Student: The target is a PIN domain-containing protein from Cellulomonas: MSAPSSGPWPRPPGDGGVLPQPRPAGDDVGQPPAVPRPVTRVYADGSALSRYLVGAPCRAQWLAWTAEHESRLVTTPLGLTELRRVAQPRGIDATGVAHDVEERLEVIRFSDQTLKAATKVSGVLPPFVALHIGAALAHPDVSSVATYDVQLAQVSALHGLTVVSPGWPSSWWEREG

The starting design is a 76-residue minibinder: MSEKLRKLLEEFYKYLREGKGLDSPPSDEMIEAFRNALDSGEISVSEIKKAMKDDDDYISMLAAALLLVEMVEKER

Predicted complex (target, then binder):
């Protein structure tokens, strides 16, 4: 039940069928006007971006999350390439969705800082996973990584980034291994 | 972008297309071809860094991946 399948949609880890509970807003229970919170960004890889595609698992949960958070999303040329590769075999409607998504998202260009960060984490990671985490760590405003890839989720959590995977259980990457 | 770098990136792209997509390390043969071109001066790190900023997403990610692999190999 734990290993991700091949392809773009890993199976969610089992959690006994418990429905997600609403999260309390911590102690910051809102009365307007509240002190503005700093805007932080969410780095998304292709596994997360692919949830925009019709038929993707967790698409409803992804879209609900993006209704509130899409303006925070950033990605890289790698994430966009991954999205296009998932969309291409699904036909013209899917590639149209991918194109529309690409037009809405901010793209971080790769930099020396990206490569330096990626080098420090690249030991046992595939190069493209290392590039994702390198880009996320190099960006001063990224505090979260949206992904359904277990390797990226695990390395993100190890480096203090919040992992976002709407529709999957809390801490799902810890049960993968 | 130099002609040699363009050809290396095209070969790298073909390798990725023929492999398991974007989830594998480059082959030893690709790493050696890239290193030989750098060592001979046919391409330079500075021009690969420029390609890393290319508007074409495939060029950008491939250049970044090649630079990463070279940086990791040098640290071994």
């Amino acid at each position: 039940m734990s290993a991700p399948s091949s392809g773009p949609w890993p199976r969610p880890p089992g959690d006994g069928g418990v429905l997600p509970q609403p999260r309390p807003a911590g102690d910051d229970v809102g009365q307007p006007p509240a002190v503005p919170r700093p805007v932080t960004r969410v780095y998304a890889d292709g596994s997360a971006l692919s949830r925009y595609l019709v038929g993707a698992p967790c698409r409803a949960q992804w879209l609900a999350w993006t209704a509130e958070h899409e303006s925070r999303l950033v990605t890289t040329p790698l994430g966009l390439t991954e999205l296009r590769r998932v969309a291409q075999p699904r036909g013209i409607d899917a590639t149209g969705v991918a194109h529309d998504v690409e037009e809405r998202l901010e793209v971080i260009r790769f930099s020396d800082q990206t490569l330096k960060a990626a080098t420090k984490v690249s030991g046992v990671l595939p190069p493209f996973v290392a590039l994702h985490i390198g880009a996320a760590l190099a960006h001063p405003d990224v505090s979260s990584v949206a992904t359904y890839d277990v390797q990226l989720a695990q390395v993100s959590a190890l480096h203090g980034l919040t992992v976002v995977s709407p529709g999957w259980p809390s801490s799902w990457w810890e049960r993968e291994g | 972008m130099s002609e040699k770098l363009r050809k290396l990136l095209e070969e790298f792209y073909k390798y990725l297309r023929e492999g398991k997509g974007l989830d594998s390390p480059p082959s030893d043969e690709m790493i050696e071809a890239f290193r030989n071109a750098l060592d001979s001066g046919e391409i330079s790190v500075s021009e690969i860094k420029k390609a890393m900023k290319d508007d074409d997403d495939y060029i950008s990610m491939l250049a970044a991946a090649l630079l990463l692999v070279e940086m990791v190999e040098k640290e071994r």

Where do they meet?

Tutor: Mostly along the binder's fourth helix. Its Ala64, Ala65, Leu67 and Leu68 cover a hydrophobic patch that includes target Phe110, Leu115, Phe128 and Leu131. Nearby, binder Asp57 forms salt bridges with target Arg84 and Arg109. All structures and outcomes here are computed, and nothing has been measured.

Student: Can Y58T be regarded as beneficial?

Tutor: Yes, it is predicted to be, and it becomes the baseline. On helix 4, threonine gives up most of tyrosine's contact with target Thr81, but binder Phe12 gains packing against target Phe128, and binder Leu16 a backbone hydrogen bond to target Arg85. The smaller residue may let helix 1 settle closer.

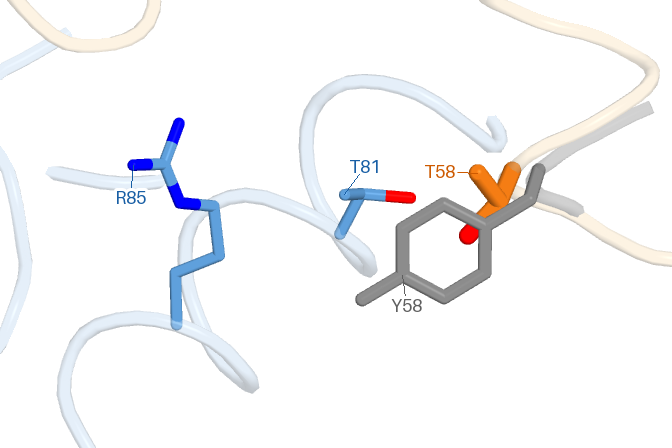
Y58T beside target Thr81 and Arg85, with the old side chain gray, the new one orange and target residues blue. Here and below, any dashes link polar atoms that lie close in one sampled model; the text follows the consensus of the predictions, so the two can differ.

Student: Tell me if F12L, D54R and L68M compromise binding.

Tutor: Yes, predicted binding suffers badly, so the baseline stays. Binder Leu12 loses the ring's contact with target Phe128, while binder Met68 trades target Thr119 for Ala130. In a binder loop, Arg54 gains a backbone hydrogen bond to target Arg109. Lost aromatic packing is one plausible cause.

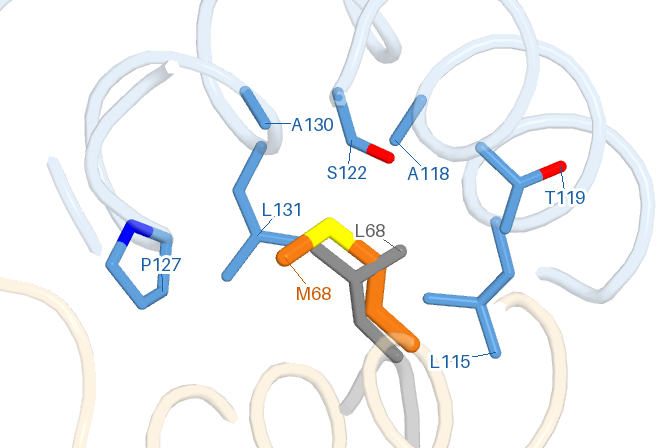
L68M among target Ala118, Thr119, Pro127, Ala130 and Leu131.

Student: I'm deciding whether to order the candidate with G21L, P25S and A64E. Does it bind better or worse?

Tutor: Far worse in prediction, so it is dropped. It cannot be placed reliably on the target, leaving its contacts unknown. Binder Ala64 sits against target Phe110 and Leu131, where burying a charge should be costly, though the two loop changes may also matter.

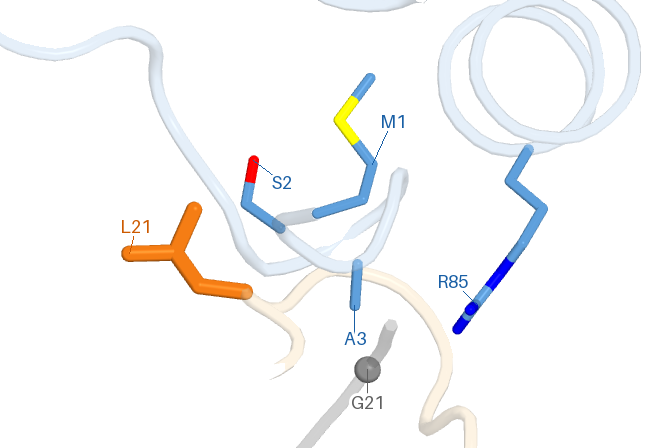
G21L, laid onto the earlier design's pose, near target Met1, Ser2, Ala3 and Arg85.

Student: After E11D, R17E, L22F and E75Q, how well does it bind?

Tutor: Better than before, the prediction says, and all four carry forward. In the loop after helix 1, binder Phe22 keeps leucine's contacts with target Glu82, Arg85 and Phe128 and extends to Leu78 and Thr81. Binder Met61 also gains target Pro77. The other changed residues have little or no contact, so the broad ring is the likeliest contributor, though it isn't isolated.

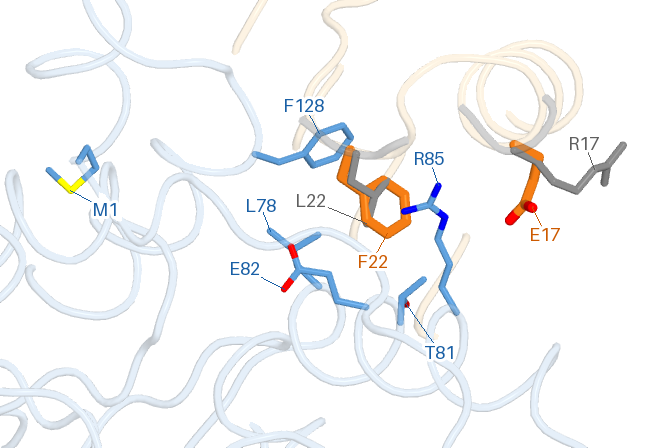
L22F and R17E with target Leu78, Thr81, Glu82, Arg85 and Phe128.

Student: Will the target be bound less tightly after S24I?

Tutor: No, about equally tightly in the model, and serine stays. Binder Ser24 only grazes target Phe128 from the loop, and isoleucine finds no lasting partner. Binder Met61 loses contact with target Pro77 and Phe110 at no evident cost.

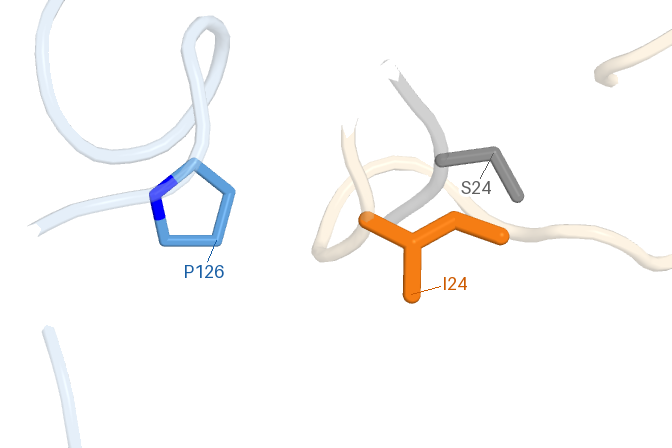
S24I near target Pro126.

Student: Would D23S help or hurt?

Tutor: Neither, really, as predicted, so the baseline stands. Either residue at this loop position merely brushes target Pro126. Binder Pro26 replaces Pro25 against target Pro127, apparently an even exchange.

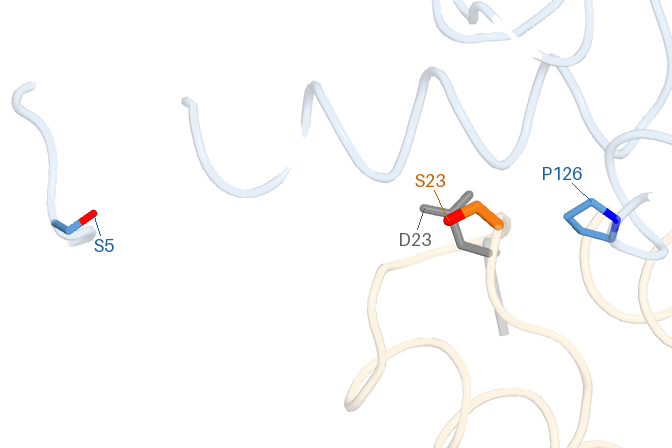
D23S near target Ser5 and Pro126.

Student: Does P25V count as beneficial?

Tutor: No, it is predicted to be inconsequential and isn't kept. Proline and valine both offer a small nonpolar surface from the binder's loop, and both rest against target Pro127.

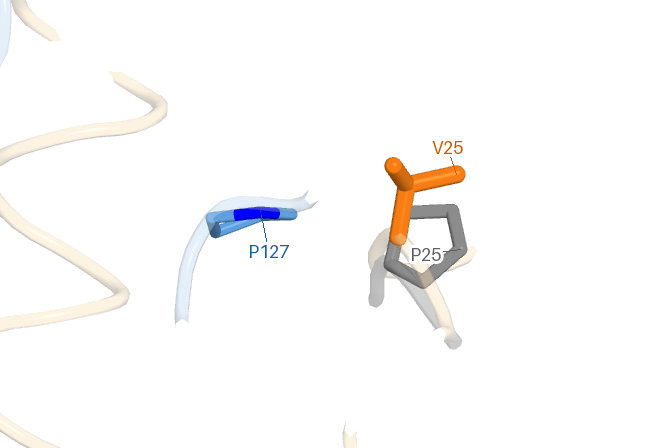
P25V beside target Pro127.

Student: Do D55R, D57E and A64T compromise binding?

Tutor: Yes, severely in the model, and none is kept. Binder Glu57 retains the salt bridge to target Arg84 but loses packing against it and target Leu80. Binder Thr64 adds target Leu115, yet brings a hydroxyl into a hydrophobic patch. Binder Arg55 hardly reaches the target, and binder Lys53 loses its hydrogen bond to target Phe110's backbone. Either helix 4 change could be responsible.

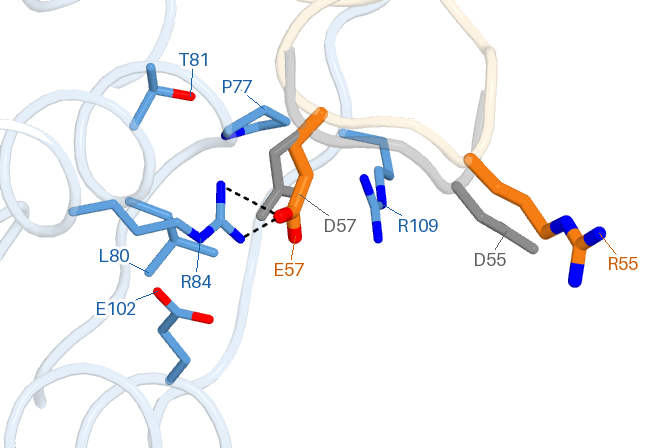
D57E and D55R with target Pro77, Leu80, Arg84 and Arg109.

Student: Suppose I order E17Q, K53Q, D57E and S60Q together. Better or worse than the baseline?

Tutor: Worse; predicted binding drops, and the baseline holds. Binder Gln53 adds a hydrogen bond to target Arg109, while binder Gln17 stays peripheral and Gln60 still meets target Pro77. Binder Glu57 again loses packing, and now lies near target Glu102. Its extra length may spoil the fit and bring like charges together.

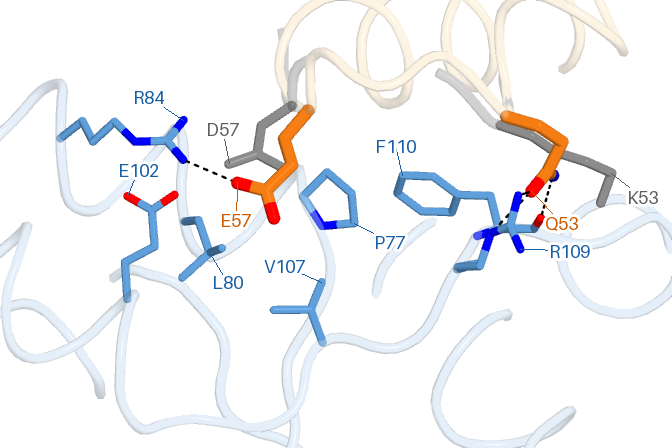
D57E and K53Q with target Pro77, Arg84, Glu102, Arg109 and Phe110.

Student: How well does it bind after L16I and D23N?

Tutor: Probably better, going by the prediction, and both join the baseline. Binder Asn23 hydrogen-bonds to target Asp149 and Gln151. Its amide can donate hydrogen bonds, unlike aspartate, and reaches farther than serine, which may explain the difference. Binder Ile16 keeps target Phe128 and makes a backbone hydrogen bond to target Arg85, so credit may be shared.

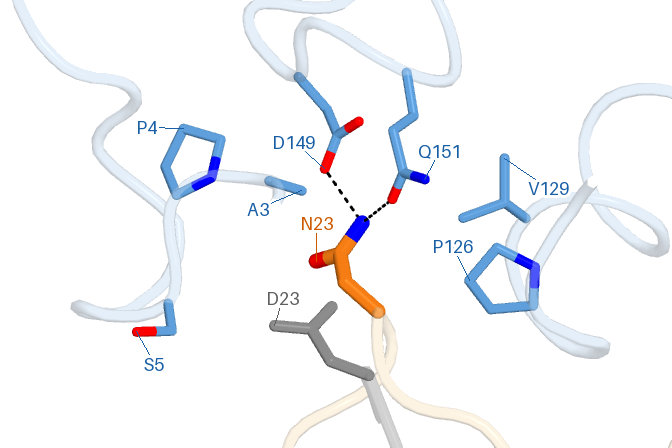
D23N with target Pro126, Val129, Asp149 and Gln151.

Student: Will the target be held less tightly after F12Y, F34L and M61A?

Tutor: No, tighter binding is expected, and all three carry forward. Binder Ala61 keeps only target Leu78 from methionine's broad footprint, but binder Asp57 and Thr58 gain backbone hydrogen bonds to target Thr81. Removing bulk may let helix 4 sit closer. Binder Tyr12 still meets target Phe128, and Leu34, on binder helix 2, makes no stable target contact.

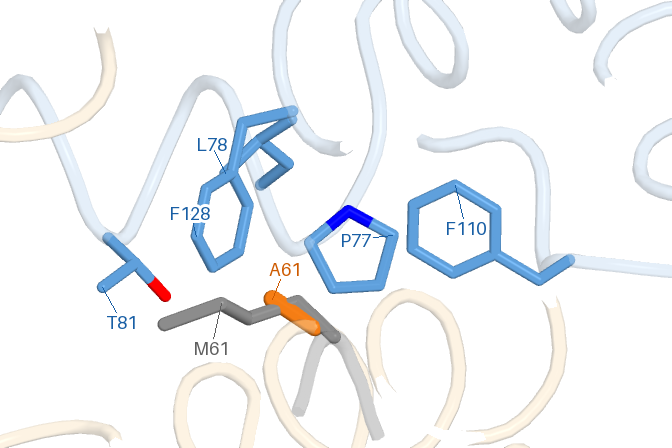
M61A among target Pro77, Leu78, Thr81, Phe110 and Phe128.

Student: Would A61M, A64I and V69Y help or hurt?

Tutor: Hurt, greatly, in the prediction, so the baseline remains. Binder Met61 and Ile64 touch more of the target, and binder Tyr69 keeps target Pro127. However, binder Tyr12 leaves target Phe128, and binder Asn23 loses its hydrogen bonds. Bulk under helix 4 may push those parts away.

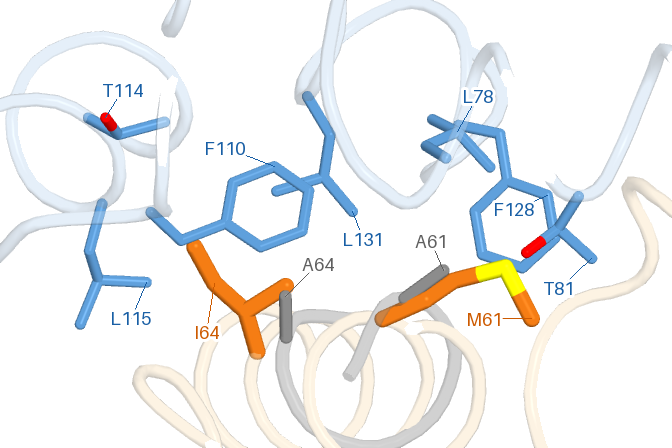
A61M and A64I with target Leu78, Thr81, Phe110, Thr114, Leu115 and Leu131.

Student: Can Y12L, A61I and V72N be considered beneficial?

Tutor: No, they are predicted to be highly detrimental and are discarded. Binder Leu12 again misses target Phe128. Binder Ile61 packs widely, but binder Asn23 loses target Gln151, and binder Asp57 loses target Leu80 and Thr81, again suggesting crowding. Binder Asn72 stays marginal.

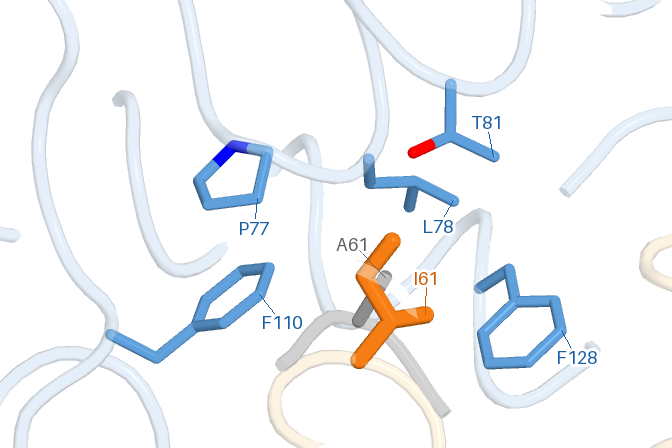
A61I among target Pro77, Leu78, Thr81, Phe110 and Phe128.

Student: Tell me whether F22S, N23T, D57W and L68R compromise binding.

Tutor: Yes, modelled binding weakens, and the baseline is unchanged. Binder Ser22 keeps only target Phe128, and binder Thr23 lacks asparagine's hydrogen bonds. Binder Trp57 packs broadly but forfeits the salt bridge to target Arg84. Binder Arg68 exchanges most of leucine's packing for hydrogen bonds to the backbone of target Ser122 and Leu125. The gains, including a salt bridge from binder Asp55 to target Arg109, apparently cannot compensate.

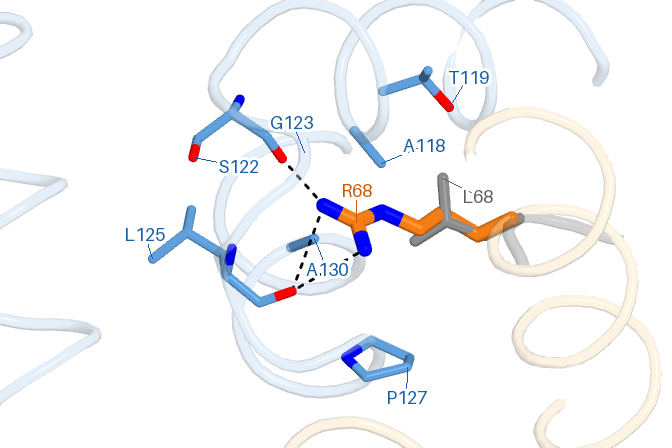
L68R, with the old binder laid onto the new pose, near target Ser122, Leu125, Pro127 and Ala130.

Student: If I order F22W, S24W, M52F and M71W together, is binding better or worse?

Tutor: Much worse by prediction, so none carries forward. Binder Trp22 leaves phenylalanine's site for target Pro10 and Val86, and neighbouring binder Asn23 loses its hydrogen bonds, suggesting the enlarged loop no longer fits. Binder Trp24 only skims target Arg85, binder Phe52 keeps methionine's partners, and binder Trp71 loses target Leu115.

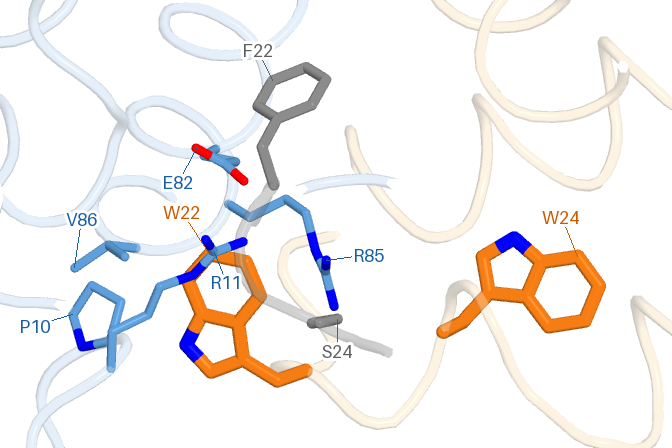
F22W and S24W, with the old binder laid onto the new pose, near target Pro10, Arg85 and Val86.

Student: Which candidate is best overall?

Tutor: The one carrying E11D, F12Y, L16I, R17E, L22F, D23N, F34L, Y58T, M61A and E75Q. It is predicted to bind far better than the start, with a confidently modelled interface: MSEKLRKLLEDYYKYIEEGKGFNSPPSDEMIEALRNALDSGEISVSEIKKAMKDDDDTISALAAALLLVEMVEKQR

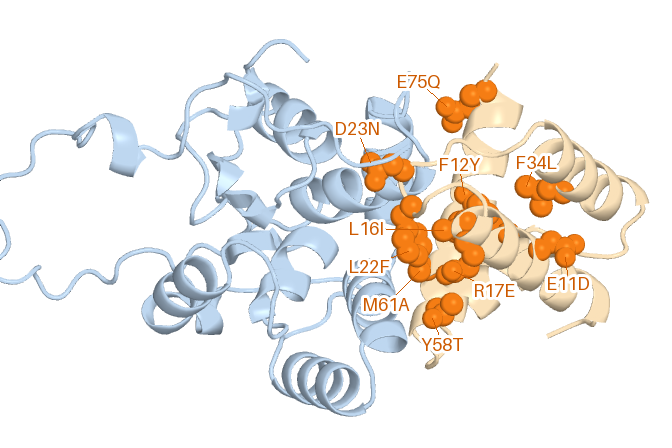
The final complex, with the target pale blue, the binder pale orange and side chains that differ from the start as orange spheres.

Student: What does this target want from a binder?

Tutor: The predictions favor a close-fitting helix 4, with small Thr58, Ala61 and Ala64, Leu68 on the hydrophobic patch, and Asp57 paired with target Arg84. From helix 3, binder Met52 extends the packing and binder Lys49 pairs with target Asp112. They also favor an aromatic ring at binder position 12 against target Phe128, phenylalanine at binder 22, and asparagine at binder 23 facing target Asp149 and Gln151. Binder positions 24 and 25 tolerate the single changes tried.

They disfavor bulk at binder positions 61 and 64, charge at 64 or 68, longer residues at 57, and serine or tryptophan at 22. Most of these preferences are inferred from grouped changes, but one pattern recurs: a larger side chain can gain contacts locally while the interface loses them elsewhere.